The target is a DUF86 domain-containing protein.

Target sequence: MFNEVYQYSLETILEHIKVCNKRFSEIKEPSDFIATEYGHILLDAIVTRLQAVGENLKNIFRKHTILEEKYPEIEWNKIIRFRDFISHHYEMLDYEIVFEIGKNHLPKLQTVIEEELKRCSNV

Starting minibinder sequence: SEEEEFKDIVEFYNEFYGINLDPDEVARRALELARESGGELTPQEALMRLLRELRREYEEASQ

Modelled complex:
């Protein structure tokens, strides 16, 4: 029932999330993103990866509705809408939103993507 | 328009934080704040400051 495009999209999303988590691990509070030049670099790098996550999720949801039905606890629209927001309003980037995504949304998302990939490998 | 863009941003903010700011009112207030600043704040900077303050107030009132 799974196809290679779906699995590759999930694997790509997971890789981006893992990179985000590594970079985010150095951030204790939202203001750390703007306190130093290094914080700004981390912010930009994280946002780039979040855009890729959102784009890949949007592509999956265009073809498949199963993720949203299976994992209703994930606020899928927040990640996808964030990607759309950045594509139209990059100058309005709110580092507090990036912090919220990294702290409260990415860990849950990682768990779900890993669970779904496990199911792909069992077929 | 800039006002329409600002309304879209307020709507995103509402959805993201689960709050209920008035997009028309906030957009207009942000443009007014920028004008009142005499050029010290761009409209975008005014909007972002306003959104941060209103979100903080909303969260404090909900606790």

Every structure and binding outcome here is a computed prediction, and nothing was measured.

The first step, I9→T in the binder's helix 1, is predicted to bind better. Isoleucine lies against the target's F85, H89 and M92, while the smaller threonine keeps F85 and M92 and lets go of H89. The binder's E5 also loses its hydrogen bond to that histidine, so the contacts do not explain the gain. T9 is carried forward.

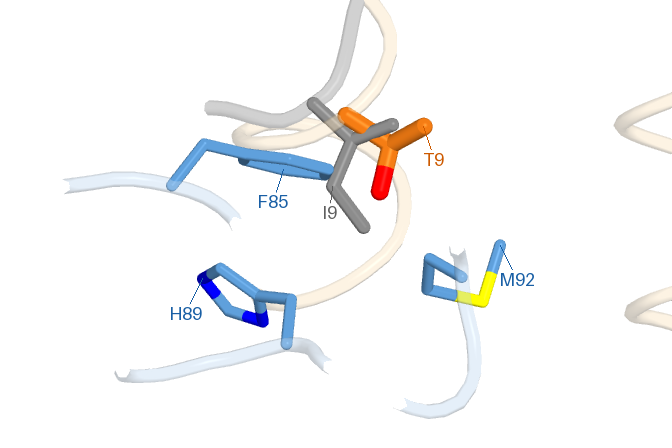
I9→T, with the old side chain in gray, the new one in orange and the target's F85, H89 and M92 in blue. These views use one predicted model apiece and draw its polar contacts as dashes; the text counts only contacts that most of the models share.

With Y17→A, further along helix 1, the design is expected to be a far weaker binder. Tyrosine rests on the target's I97, whereas alanine makes no lasting contact, and the binder's F12 slips off I97 too. New polar bonds from the binder's D8 to the target's R81 and H89 apparently cannot make up for uncovering this hydrophobic side chain. Y17 stays.

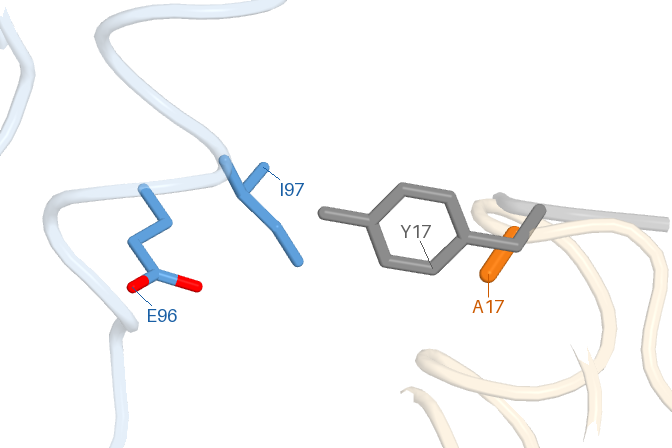
Y17→A beside the target's E96 and I97.

F12→N is far inferior by the score and is discarded. This helix 1 phenylalanine sits among the target's R81, F82, F85 and I97, and with asparagine the binder can no longer be placed reliably. A small polar amide is probably a poor replacement for a ring in such a largely hydrophobic pocket.

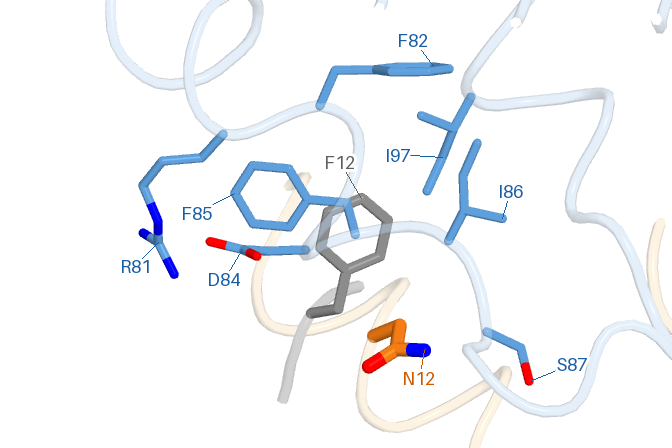
F12→N among target residues including R81, F82, F85 and I97.

In helix 3, L47→M is predicted to bind about as well as the best design so far. Leucine only grazes the target's M92, and the longer methionine settles against it, while the binder's E5 picks up contact with the target's E91. The added contact brings no evident benefit, so L47 remains.

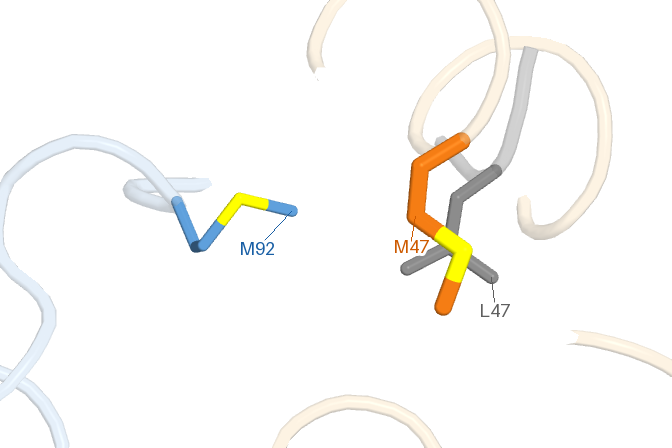
L47→M next to the target's M92.

The substitution F12→W is predicted to bind far more weakly. Where phenylalanine fits against the target's R81, F82, F85 and I97, tryptophan leaves the binder without a dependable bound arrangement. Aromatic character alone seems insufficient, perhaps because the double ring is too bulky for the space. F12 is retained.

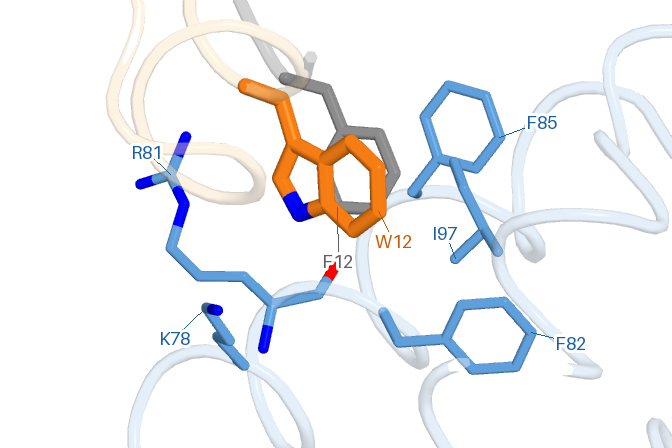
F12→W with the target's K78, R81, F82, F85 and I97.

E5→I/Y17→W, both in helix 1, gives a design expected to be a stronger binder. Isoleucine keeps the glutamate's contacts with the target's H89 and M92 while removing a negative charge near the target's E91. Tryptophan still covers the target's I97 and also spreads onto E96 and E100, although the binder's R56 loses its salt bridge to that E96. Less repulsion and broader packing are both plausible causes, but this step cannot separate them. Both substitutions are kept.

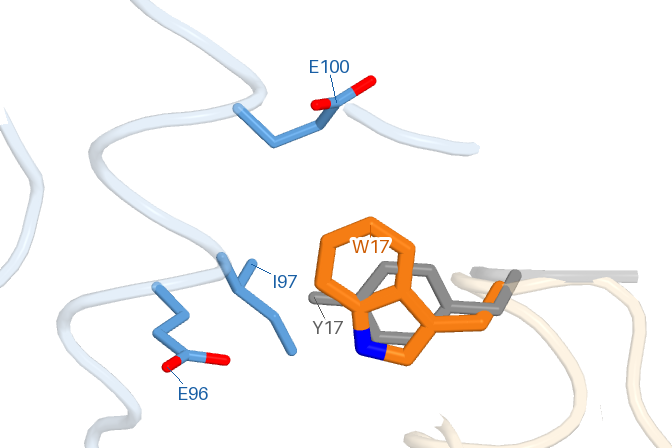
Y17→W beside the target's E96, I97 and E100.

F12→R is predicted to bind far worse. Arginine leaves the target's R81, F82 and I97 to lie along F85, I86 and S87, with a hydrogen bond to the backbone of F85 and a salt bridge to D94. The binder shifts as well: its Y13 trades the target's I97 for a hydrogen bond to E96, its E15 and F16 meet the target's F85, and its T9 loses the target's F85 and M92. The new bonds seem a poor exchange for the original hydrophobic fit, and the change is dropped.

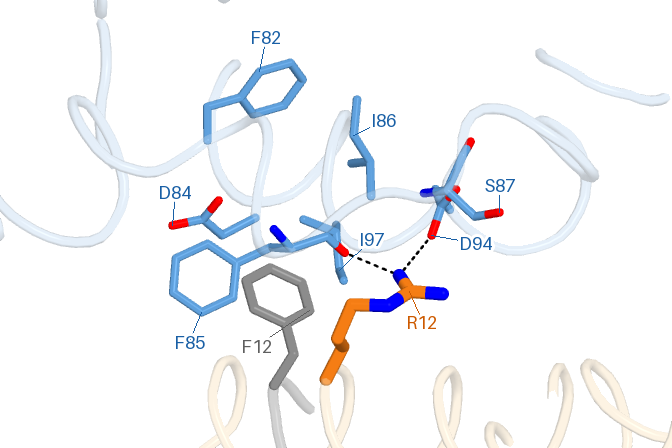
F12→R among target residues including F85, I86, S87 and D94.

By the score, F6→I/F12→L is far inferior to the best design so far. In helix 1, I6 loses the contact that phenylalanine makes with the target's M92, and L12 keeps the target's R81, F85 and I97 but misses F82. The binder's Y13 also comes off the target's I97, while its D8 gains a hydrogen bond to the target's H89. Either smaller side chain could leave a costly gap, and neither is adopted.

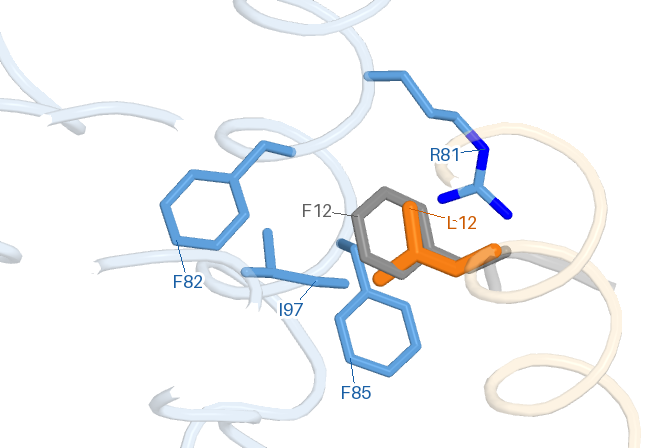
F12→L with the target's R81, F82, F85 and I97.

After Y13→R/F16→H, the design is predicted to bind much more weakly. Arginine exchanges tyrosine's contact with the target's I97 for a salt bridge to D94. Histidine, a turn further along helix 1, preserves phenylalanine's contacts with the target's K78, I97 and I101, and hydrogen-bonds to E100 instead of resting on it. Burying a more polar ring against isoleucines may be costly, but the arginine could also be responsible. The pair is set aside.

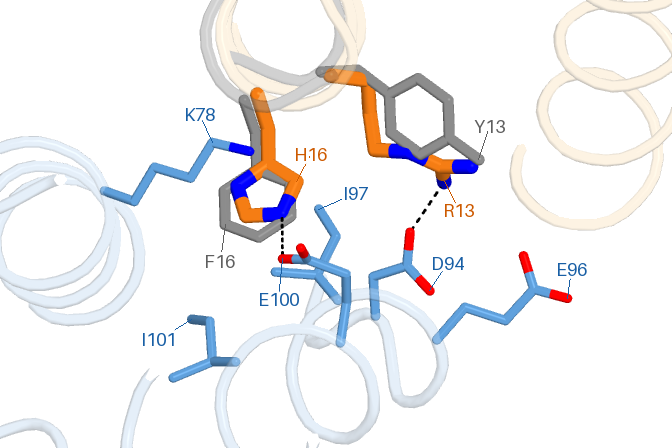
Y13→R/F16→H near the target's K78, D94, E96, I97, E100 and I101.

The T9→L/E15→W variant is expected to be a much weaker binder. Leucine touches the target's F85 and M92, just as threonine does. At position 15 of the same helix, tryptophan lies over the target's N77, K78 and R81 but gives up glutamate's salt bridge to R81. Losing that charge pair is a likely cause, though extra bulk at position 9 may matter too. T9 and E15 stay.

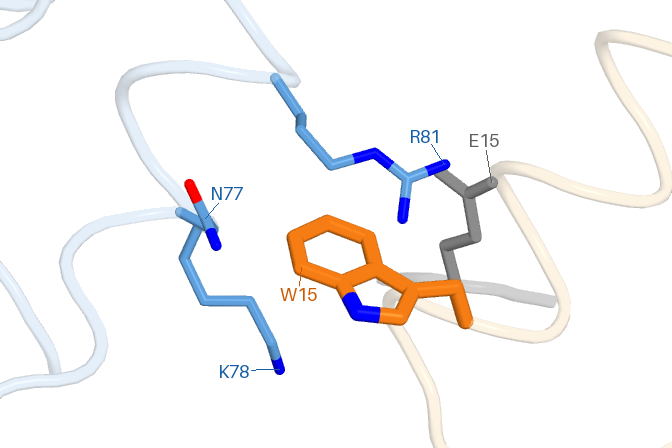
E15→W beside the target's N77, K78 and R81.

Y13→Q is predicted to bind more tightly. Tyrosine leans on the target's I97, whereas glutamine hydrogen-bonds to the target's D94, and the binder's E15 now also rests against the target's R81. A neutral amide is a good partner for aspartate, and the ring is probably dispensable because the binder's F12, F16 and W17 already surround the isoleucine. Q13 joins the best design so far.

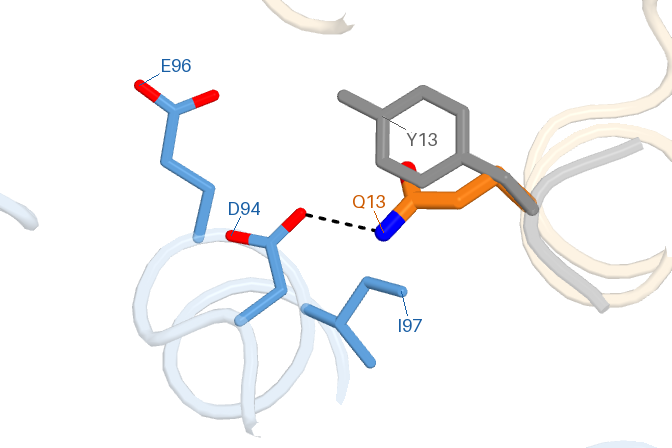
Y13→Q with the target's D94, E96 and I97.

M48→L in helix 3 leaves predicted binding essentially unchanged. Methionine spans the target's M92 and D94, and leucine reaches only M92. Elsewhere, the binder's E15 gains a hydrogen bond to the target's N77, and its I5 loses touch with the target's M92. These changes may be minor or may cancel, and M48 is retained.

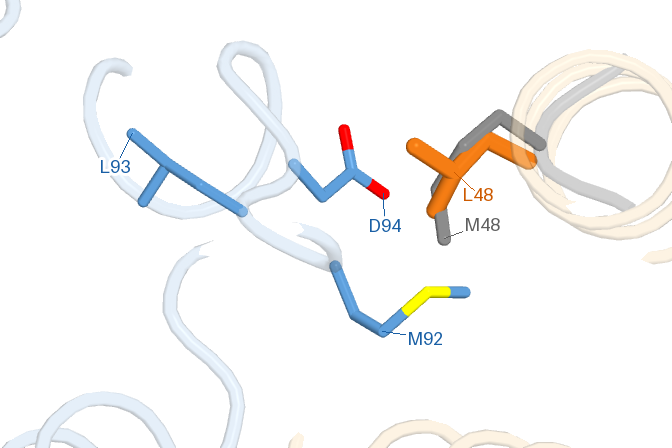
M48→L beside the target's M92, L93 and D94.

Q44→H, also in helix 3, is neither superior nor inferior by the score. Both side chains lie against the target's M92, but only glutamine hydrogen-bonds to the backbone of the target's E91. That bond appears to add little, as is common where water can take its place. The design keeps Q44.

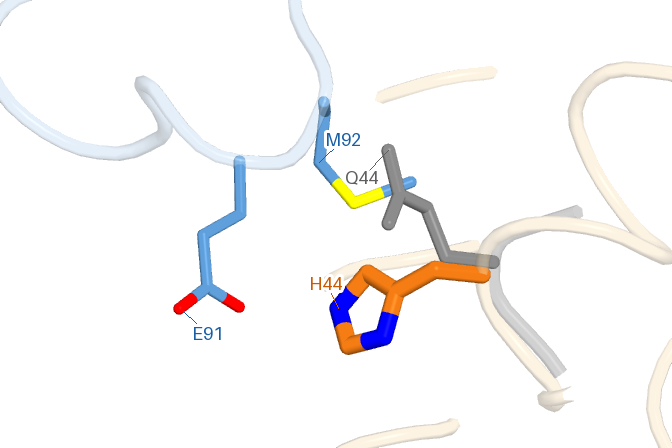
Q44→H next to the target's E91 and M92.

With E11→A/M48→L, the design is expected to be about as strong a binder as before. Position 11 in helix 1 has no persistent contact with the target as either residue. L48 again keeps the target's M92 and loses D94, while the binder's Q13 gains contact with the target's I97. The charge at position 11 seems unimportant, and neither substitution goes forward.

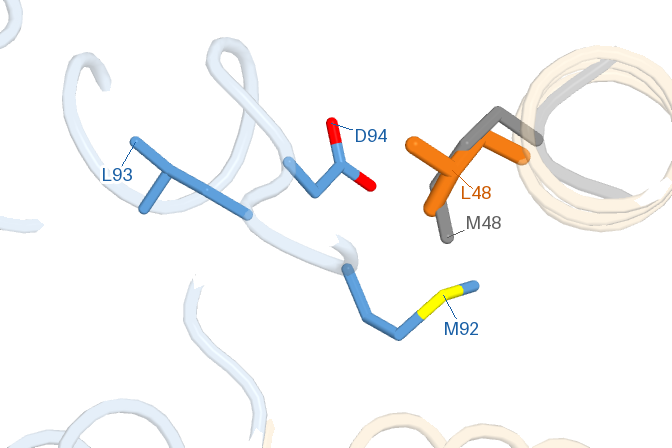
M48→L with the target's M92, L93 and D94.

F16→L is predicted to bind far worse. This helix 1 phenylalanine nestles among the target's K78, I97, E100 and I101 and makes a backbone hydrogen bond to K78, but leucine retains only the contact with I97. The binder's D8 gains a salt bridge to the target's R81 and a hydrogen bond to H89, without rescuing the design. Since leucine is also hydrophobic, the ring's reach and shape are probably what count. F16 stays.

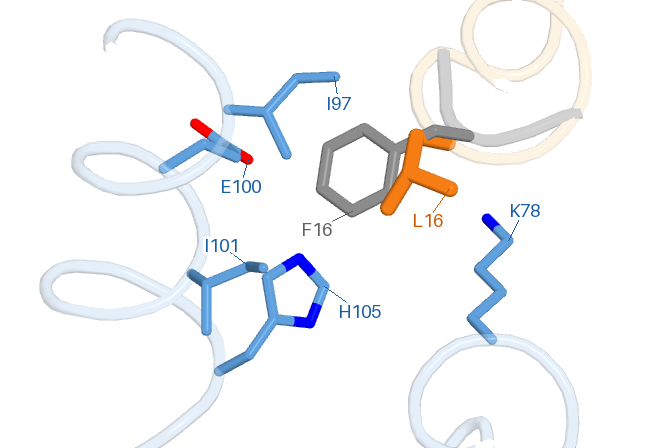
F16→L among the target's K78, I97, E100, I101 and H105.

The helix 3 pair M48→L/S62→N comes out about level by the score. Leucine once more touches the target's M92 without reaching D94, and position 62, near the binder's C-terminus, has no regular partner on the target before or after. Both positions seem tolerant of these changes, which are not kept.

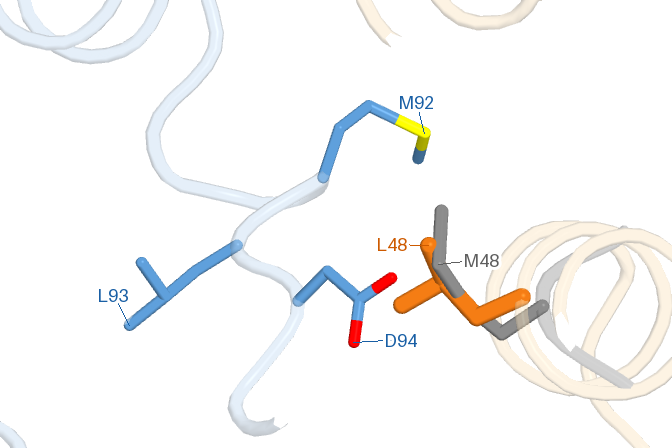
M48→L shown against the target's M92, L93 and D94.

F12→I/F16→I is predicted to bind far more weakly and is rejected. Together the phenylalanines cover a target surface running from K78, R81, F82 and F85 across to I97, E100 and I101. With isoleucines, the binder's placement becomes too uncertain to assign contacts. Short branched side chains probably cannot fill the space the rings occupy, although the share of each substitution is unknown.

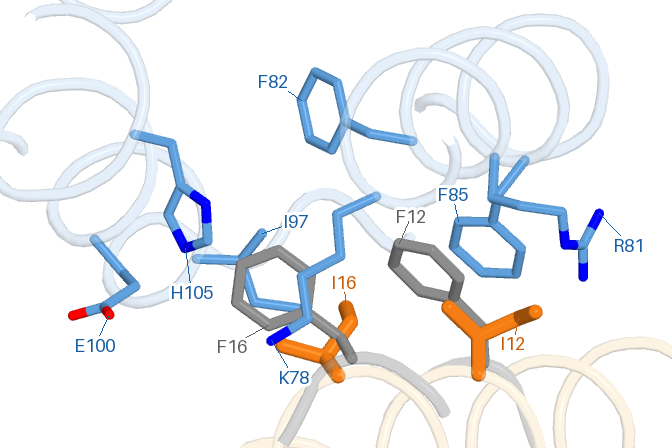
F12→I/F16→I laid onto the earlier design's pose, with target residues including K78, R81, F82, F85, I97 and E100.

The best design overall carries E5→I/I9→T/Y13→Q/Y17→W. It is predicted to bind far better than the starting design, and its interface is modelled with confidence.

Final sequence: SEEEIFKDTVEFQNEFWGINLDPDEVARRALELARESGGELTPQEALMRLLRELRREYEEASQ

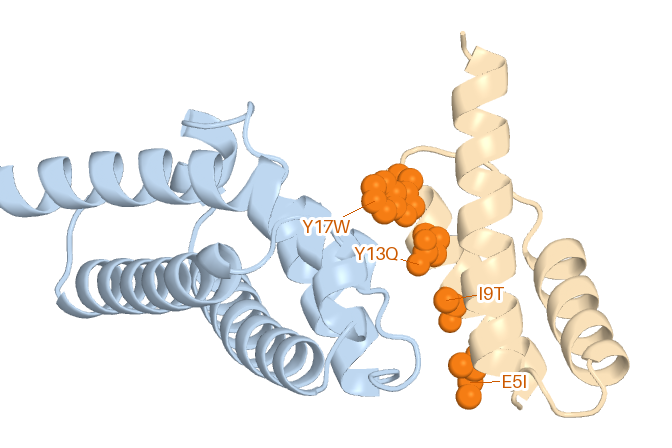
The whole final complex, with the target in pale blue, the binder in pale orange and the side chains that differ from the start as orange spheres.

Against this target, the predictions favor a binder whose helix 1 presents phenylalanines at positions 12 and 16 to the hydrophobic surface around the target's F82, F85, I97 and I101. Position 17 appears to need a large side chain over the target's I97, and tryptophan there is favored together with isoleucine at position 5, near the target's H89, M92 and acidic E91. Around this core, the preferred residues are a small threonine at position 9 against the target's F85 and M92, and a neutral glutamine at position 13 bonded to the target's D94. Glutamate at position 15, paired with the target's R81, is probably worth keeping, as is phenylalanine at position 6, though neither is changed alone.

On helix 3, positions 44, 47 and 48 surround the target's M92 and accept the similarly sized replacements tried, while the binder's R52 and R55, which are never varied, form salt bridges to the target's E96. What the predictions disfavor most clearly is replacing F12 with a polar, charged or bulkier residue, or trimming away the ring at position 16 or 17, even when new hydrogen bonds or salt bridges appear in exchange.